Student: The target is the flagellar protein FliS from Bacillota.

Target sequence: MLNKEEIEKRILSTNEAGLVTILYEAIIDNFEDSIVAIDEKDYNELNYINNNSRDILAELLSTLQGNSEIAKNLKEIYIYINKLLTMGESNKDRTYFEKAIKITMPLKEGFSELEKNIDPKIVTGLTYGKSNLAEYQLKGNKDFKG

Starting minibinder: SRKERLKKLLKKYGKKLPKTEAAEELKKEAEELIEDFDDDEEEAEIFLKLFFVYFYLIYLANNQ

Predicted starting complex, target first:
Amino acid sequence: MLNKEEIEKRILSTNEAGLVTILYEAIIDNFEDSIVAIDEKDYNELNYINNNSRDILAELLSTLQGNSEIAKNLKEIYIYINKLLTMGESNKDRTYFEKAIKITMPLKEGFSELEKNIDPKIVTGLTYGKSNLAEYQLKGNKDFKG
Amino acid sequence: SRKERLKKLLKKYGKKLPKTEAAEELKKEAEELIEDFDDDEEEAEIFLKLFFVYFYLIYLANNQ
């Protein structure tokens, strides 16, 4: 997980694919922390972490634009991840979070590759609205761990 | 069968991905989940959707 200072530097220096990549990194860190919380039987911490994970999913969902097949597929994937979080918390079962990581990791890798190899202005409007994503990253980045 | 149909689609579009470690890993993960399809059709469908999203992202990144 990136510390706050590293996240702030990265937000200022990257494109929209990079901002999405940061969100995937944050939620993957949360999934790993949820596994630890289950292993330690700290179910209050598990609930706290999962709520933060749902906030990240809500942001990812709310910034999708258009009716492309890619946008529809991403939406269905995010909804499925939310189901995994609910099942993992309800059953106190780490395997649901392991599945969430397996699904989210390729998304992170794909957007990370896009970040490295694409002009920032080409990314706008394809997966997320530029203005909405930038505002979220600037406003909501202070304490997603609580 | 539905399982066999999904395998054929994965093979067809997997040939179009670059030969990178990330692409091969995603293809392998998708193949494994489709092989274990019998009790979790929903998860297999999600991984197929994930495969196509990943394909699109990598294609877009490489066709700048």

All the structures and binding effects we discuss are computed predictions, not measurements.

What does F52Y+Y54M+N62H do? In the binder, Phe52 grazes target Ile70, Tyr54 rests on target Pro106 and Gly110, and Asn62 has no steady partner.

Tutor: Predicted binding is about unchanged. Tyr52 lies against target Glu69 and Ile70, and His62 hydrogen-bonds to target Glu113, but Met54 keeps only Pro106, and binder Glu43 loses its hydrogen bond to target Tyr80. Gains and losses may cancel. The starting design remains the parent.

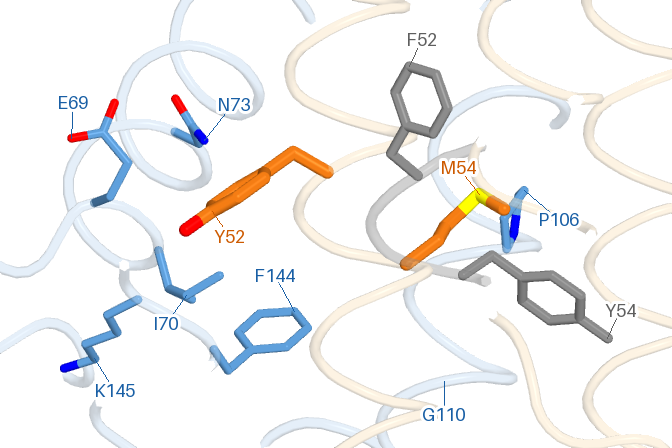
Y54M and F52Y, with old side chains gray, new ones orange, and target residues including Glu69, Ile70 and Pro106 blue. Only one of the repeated predictions is pictured each time, with dashes for its possible hydrogen bonds; the text follows the consensus of the predictions, so the two can differ.

Student: And E29K+E42D+A61L? Glu29 brushes target Lys102, Glu42 meets target Tyr80 and forms a salt bridge with Lys83, and Ala61 sits against target Glu113 and Leu114.

Tutor: The calculation disfavors it. Lys29 pairs with target Glu109, and Leu61 touches target Leu114 and Asn117, but the shorter Asp42 loses the salt bridge and hardly reaches Tyr80. That loss may contribute, as may the added bulk at 61.

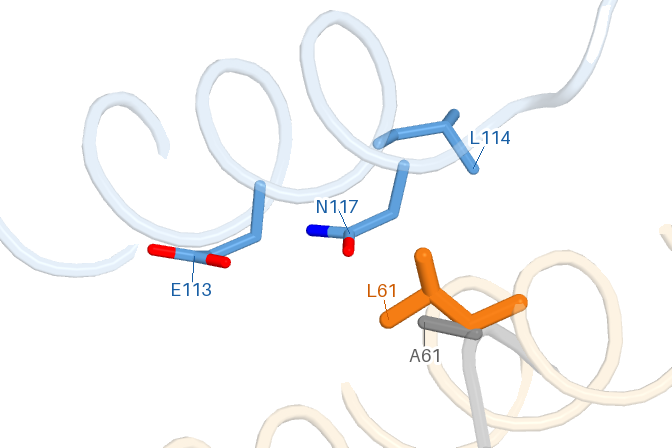
A61L beside target Glu113, Leu114 and Asn117.

Student: What about L57I+I58M+Q64N? Leu57 covers target Gly110 and Phe111, Ile58 meets target Glu113, and Gln64 touches target Asn117 and Ile118.

Tutor: By the model, it is about as likely to bind as the parent. These conservative replacements keep their partners, which probably explains the tie. Ile57 also reaches target Leu114, while binder Leu60 loses it.

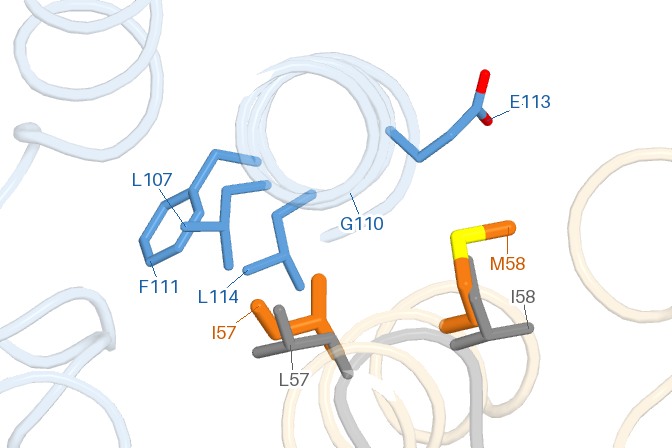
L57I and I58M near target Gly110, Phe111, Glu113 and Leu114.

Student: How does E21K fare? Glu21, on the binder's second helix, has no lasting target contact.

Tutor: The calculation is indifferent. Lys21 finds no partner either, so the charge here seems to matter little.

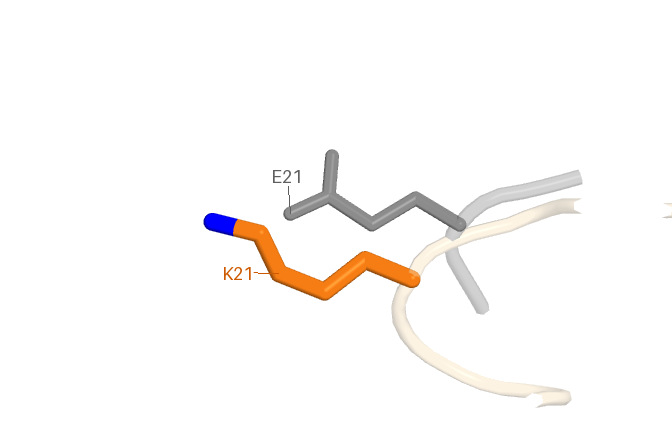
E21K, with no target residue close enough to be drawn.

Student: And A22H+E42I+K49Y? Ala22 grazes target Glu109, and Glu42 holds target Tyr80 and Lys83. Lys49 lies along target Asn73, Glu76 and Ile77, forming a salt bridge with the glutamate.

Tutor: This is predicted to diminish binding sharply. The binder has no reliable placement, so new contacts can't be read. Removing both salt bridges while adding bulky rings is a plausible cause, but no single mutation can be blamed.

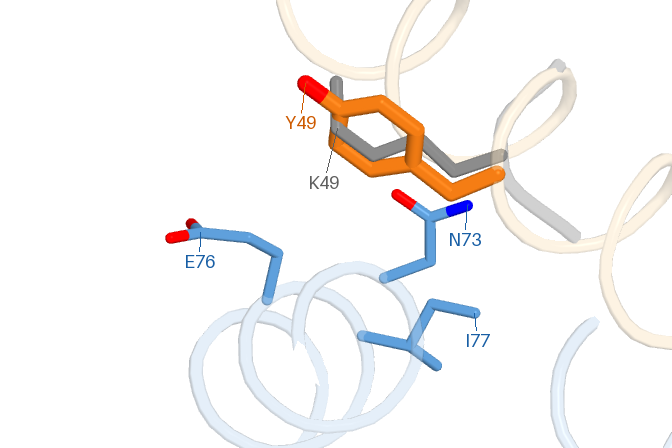
K49Y with target Asn73, Glu76 and Ile77.

Student: What happens with L26F+L50F+A61R? Leu26 touches target Pro106, Leu50 nestles among target Ile77, Ile103, Pro106 and Leu107, and Ala61 adjoins target Glu113 and Leu114.

Tutor: The mutant is far less likely to bind, by the model, and its position on the target is uncertain. Each mutation enlarges a side chain already in contact, so crowding is a reasonable guess.

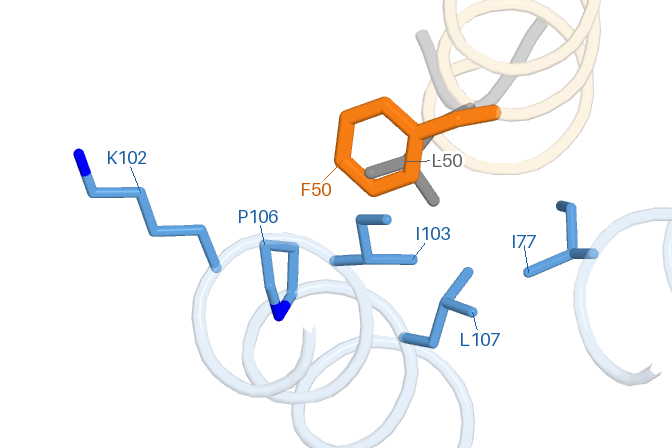
L50F among target Ile77, Ile103, Pro106 and Leu107.

Student: What about N62H alone, where Asn62 has no regular contact?

Tutor: Predicted binding stays level. His62 only skims target Glu113, and binder Ala61 picks up target Asn117, apparently too little to matter.

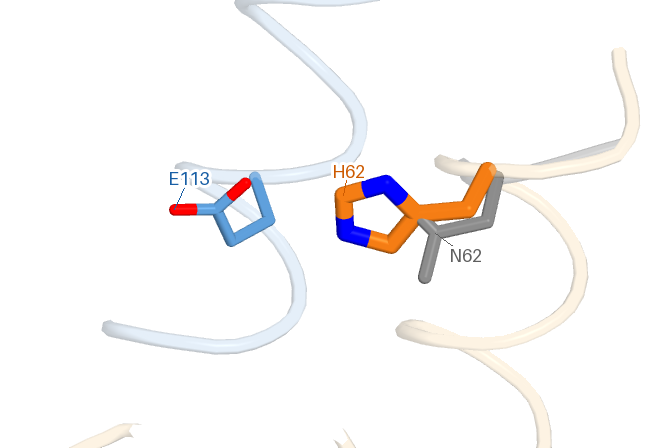
N62H near target Glu113.

Student: And E29D+I46V+L57Y+Q64L? Glu29 brushes target Lys102, and Ile46 rests on target Ile77 and Tyr80. Leu57 covers target Gly110 and Phe111, and Gln64 meets target Asn117 and Ile118.

Tutor: It is disfavored by the calculation. Asp29 forms a salt bridge with Lys102 and Tyr57 adds target Leu114, but Val46 loses Ile77 and Leu64 loses Ile118. The lost hydrophobic packing may outweigh the gains, or tyrosine may fit poorly at 57.

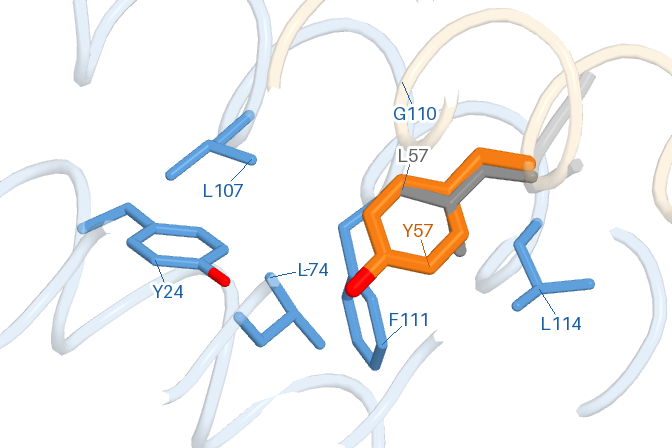
L57Y with target Leu107, Gly110, Phe111 and Leu114.

Student: How about Y54H+I58N+A61S? On the target, Tyr54 touches Pro106 and Gly110, Ile58 touches Glu113, and Ala61 touches Glu113 and Leu114.

Tutor: Binding is predicted to diminish. His54 and Ser61 hydrogen-bond to the target backbone at Pro106 and Leu114 respectively, while Asn58 loses contact. Polar groups must shed water to enter an interface, and these bonds probably don't repay that cost and the lost packing.

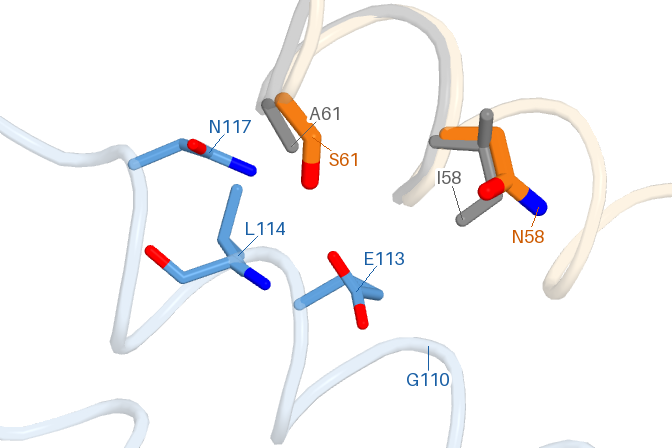
A61S and I58N near target Glu113, Leu114 and Asn117.

Student: And S1E+L10A+F47I+L50V? Ser1 and Leu10 have no steady target partners, Phe47 leans on target Ile103, and Leu50 meets target Ile77, Ile103, Pro106 and Leu107.

Tutor: The model makes this mutant less likely to bind. Neither Ile47 nor Val50 reaches Ile103, though Val50 keeps its other neighbors. The smaller side chains likely underfill this hydrophobic patch, and Ala10 could also loosen the binder's fold.

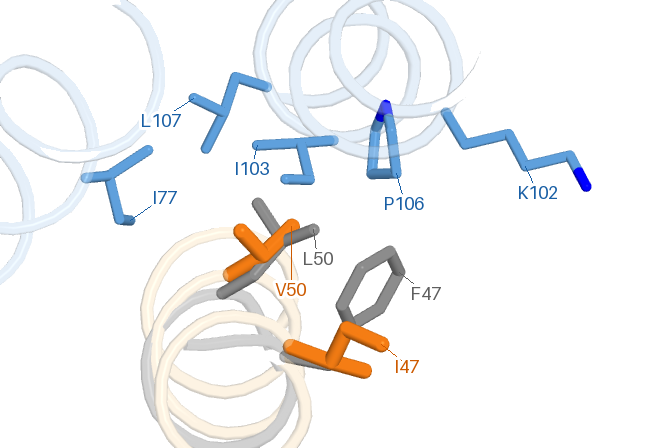
L50V and F47I facing target Ile77, Ile103, Pro106 and Leu107.

Student: What of E43N+L50F+I58F+L60Y? Glu43 hydrogen-bonds to target Tyr80 and pairs with Lys99, and Leu50 fills that same patch. Ile58 meets target Glu113, and Leu60 meets target Leu114 and Leu126.

Tutor: The calculation strongly disfavors it and yields no trustworthy bound arrangement. Both mutants carrying Phe50 fare very badly, suggesting the ring is too large there, although neither isolates it.

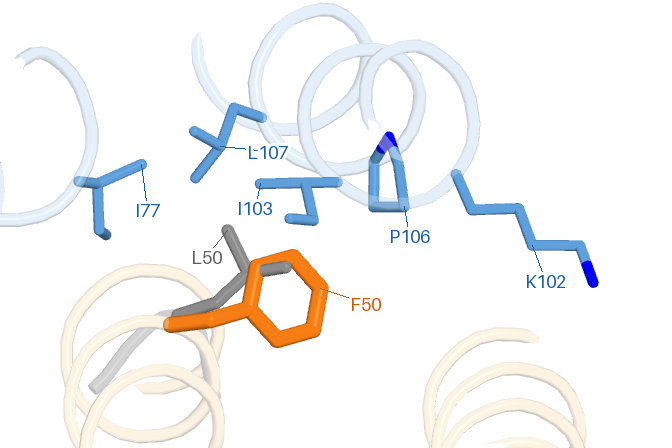
L50F beside target Ile77, Ile103, Pro106 and Leu107.

Student: What does F52Y do alone? Phe52 only grazes target Ile70.

Tutor: It leaves predicted binding much the same. Tyr52 settles against Ile70 while binder Leu60 slips off target Leu114, perhaps an even trade.

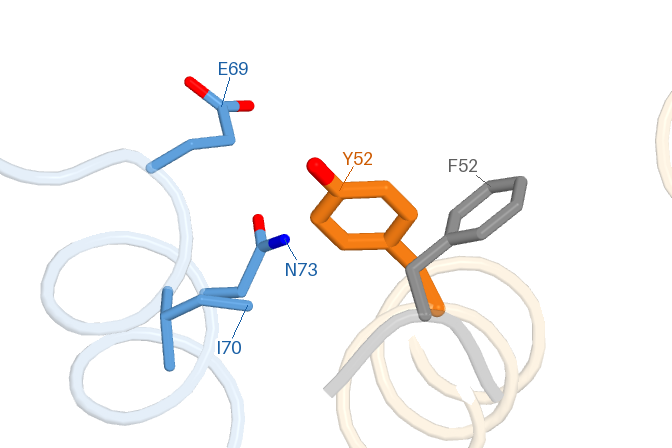
F52Y with target Glu69, Ile70 and Asn73.

Student: And E25K+E29R+Y54M+N62H? Glu25 and Asn62 lack steady partners, Glu29 brushes target Lys102, and Tyr54 rests on target Pro106 and Gly110.

Tutor: This is predicted to boost binding, and it becomes the parent. From the second helix, Lys25 and Arg29 both form salt bridges with target Glu109, and Arg29 also lies across target Met105 and Pro106. Met54 keeps Pro106, while His62 has no stable contact.

The charge reversals are the likeliest cause, since Y54M and N62H appeared earlier without benefit, but they aren't isolated. Lys29 also reached Glu109 in a disfavored mutant, so such a bridge guarantees nothing.

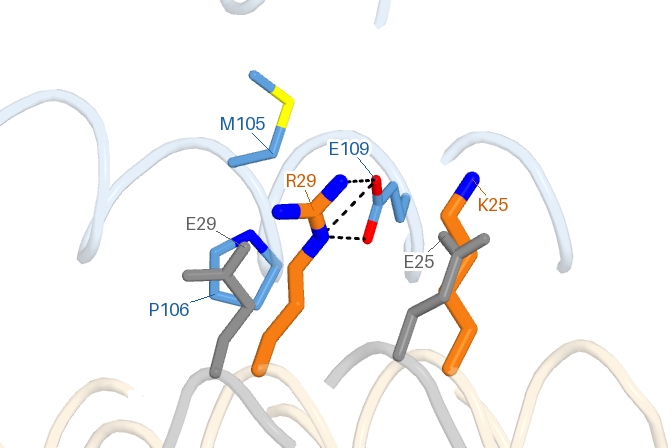
E29R and E25K with target Met105, Pro106 and Glu109, the old binder laid onto the new pose.

Student: On this parent, what does L26Q do? Leu26 sits against target Pro106.

Tutor: The calculation favors it, so Gln26 is carried forward. It stays against Pro106 and adds a hydrogen bond to that residue's backbone, while binder Glu42 gains packing against target Lys83. Here the gain belongs to one mutation, probably because glutamine adds a polar bond without giving up the packing.

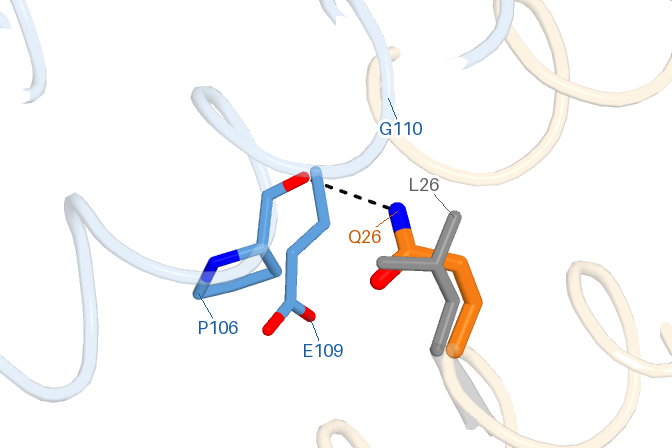
L26Q near target Pro106, Glu109 and Gly110.

Student: How does F52Y fare now that Phe52 lies against target Glu69 and Ile70?

Tutor: No real change is predicted, and Phe52 stays. Tyr52 has the same partners, so its hydroxyl seems to add little.

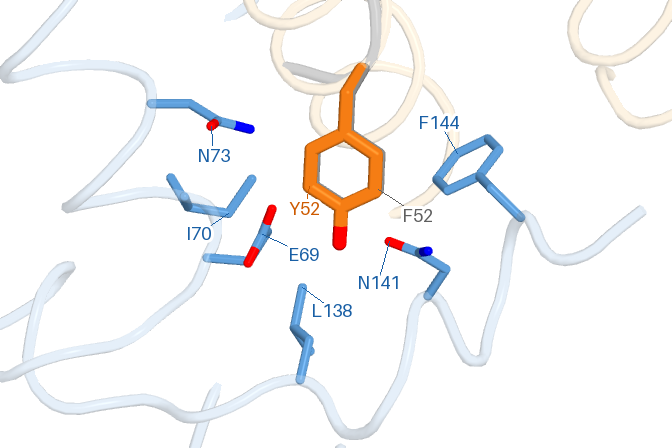
F52Y near target Glu69, Ile70 and Asn73, with the old binder superimposed on the new pose.

Student: And G14A+Y56M+L60I? Gly14, in the first helix, has no steady target contact, Tyr56 touches target Ile70, and Leu60 now scarcely reaches target Leu114.

Tutor: This mutant is more likely to bind, by the model, and becomes the parent. Met56 keeps Ile70, and Ile60 rests against Leu114. Binder Val53 and Leu57 gain Ile70 and Leu114 respectively, though binder Lys49 loses its salt bridge to target Glu76. Closer hydrophobic packing may be responsible. Ala14 makes no target contact but could steady its helix, so the credit can't be assigned.

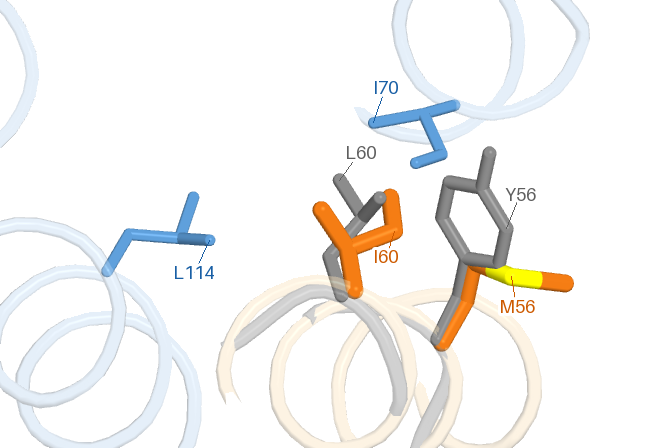
L60I and Y56M with target Ile70 and Leu114.

Student: What about L33I? Leu33, on the second helix, leans on target Lys102.

Tutor: The calculation has no clear preference, so Leu33 stays. Ile33 keeps that contact, as one might expect of so similar a side chain, and binder Arg29 regains packing against target Glu109 without evident benefit.

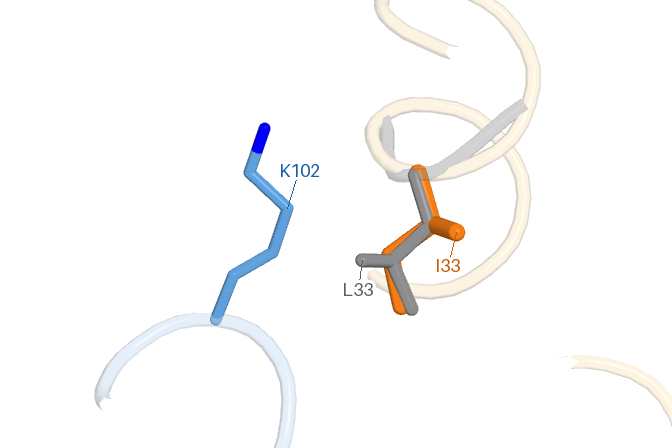
L33I beside target Lys102, with the old binder overlaid on the new pose.

Student: Which design comes out best overall?

Tutor: The current parent, carrying G14A+E25K+L26Q+E29R+Y54M+Y56M+L60I+N62H. By the model it is far more likely to bind than the starting design, and its interface is confidently predicted.

Its sequence is: SRKERLKKLLKKYAKKLPKTEAAEKQKKRAEELIEDFDDDEEEAEIFLKLFFVMFMLIYIAHNQ

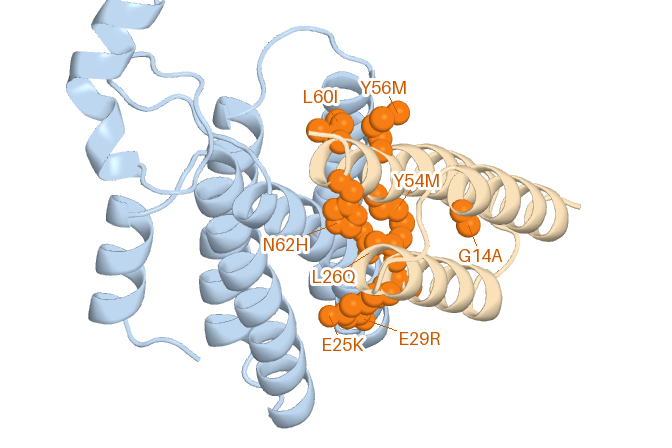
The whole final complex, with the target pale blue, the binder pale orange, and side chains that differ from the start as orange spheres.

Student: So what does this target want from a binder?

Tutor: The predictions favor a hydrophobic face on the binder's third helix. Ile46, Phe47 and Leu50 cover the patch around target Ile77, Tyr80, Ile103 and Leu107. Binder Val53, Met56, Leu57, Ile60 and a small Ala61 extend that face over target Ile70, Leu74, Phe111 and Leu114.

Around it, they favor complementary polar groups: binder glutamates at 42 and 43 for target Lys83 and Lys99, long positive side chains at 25 and 29 for target Glu109, and glutamine at 26 for the backbone of target Pro106. Binder positions 21, 33, 52 and 62 tolerate the swaps tried.

The warnings are less certain, because they come from combined mutations. The predictions argue against enlarging or shrinking binder Leu50, trimming 46 or 47, putting bulk at 61, giving up Glu42's salt bridge, and trading the packing at 54, 58 and 61 for polar contacts.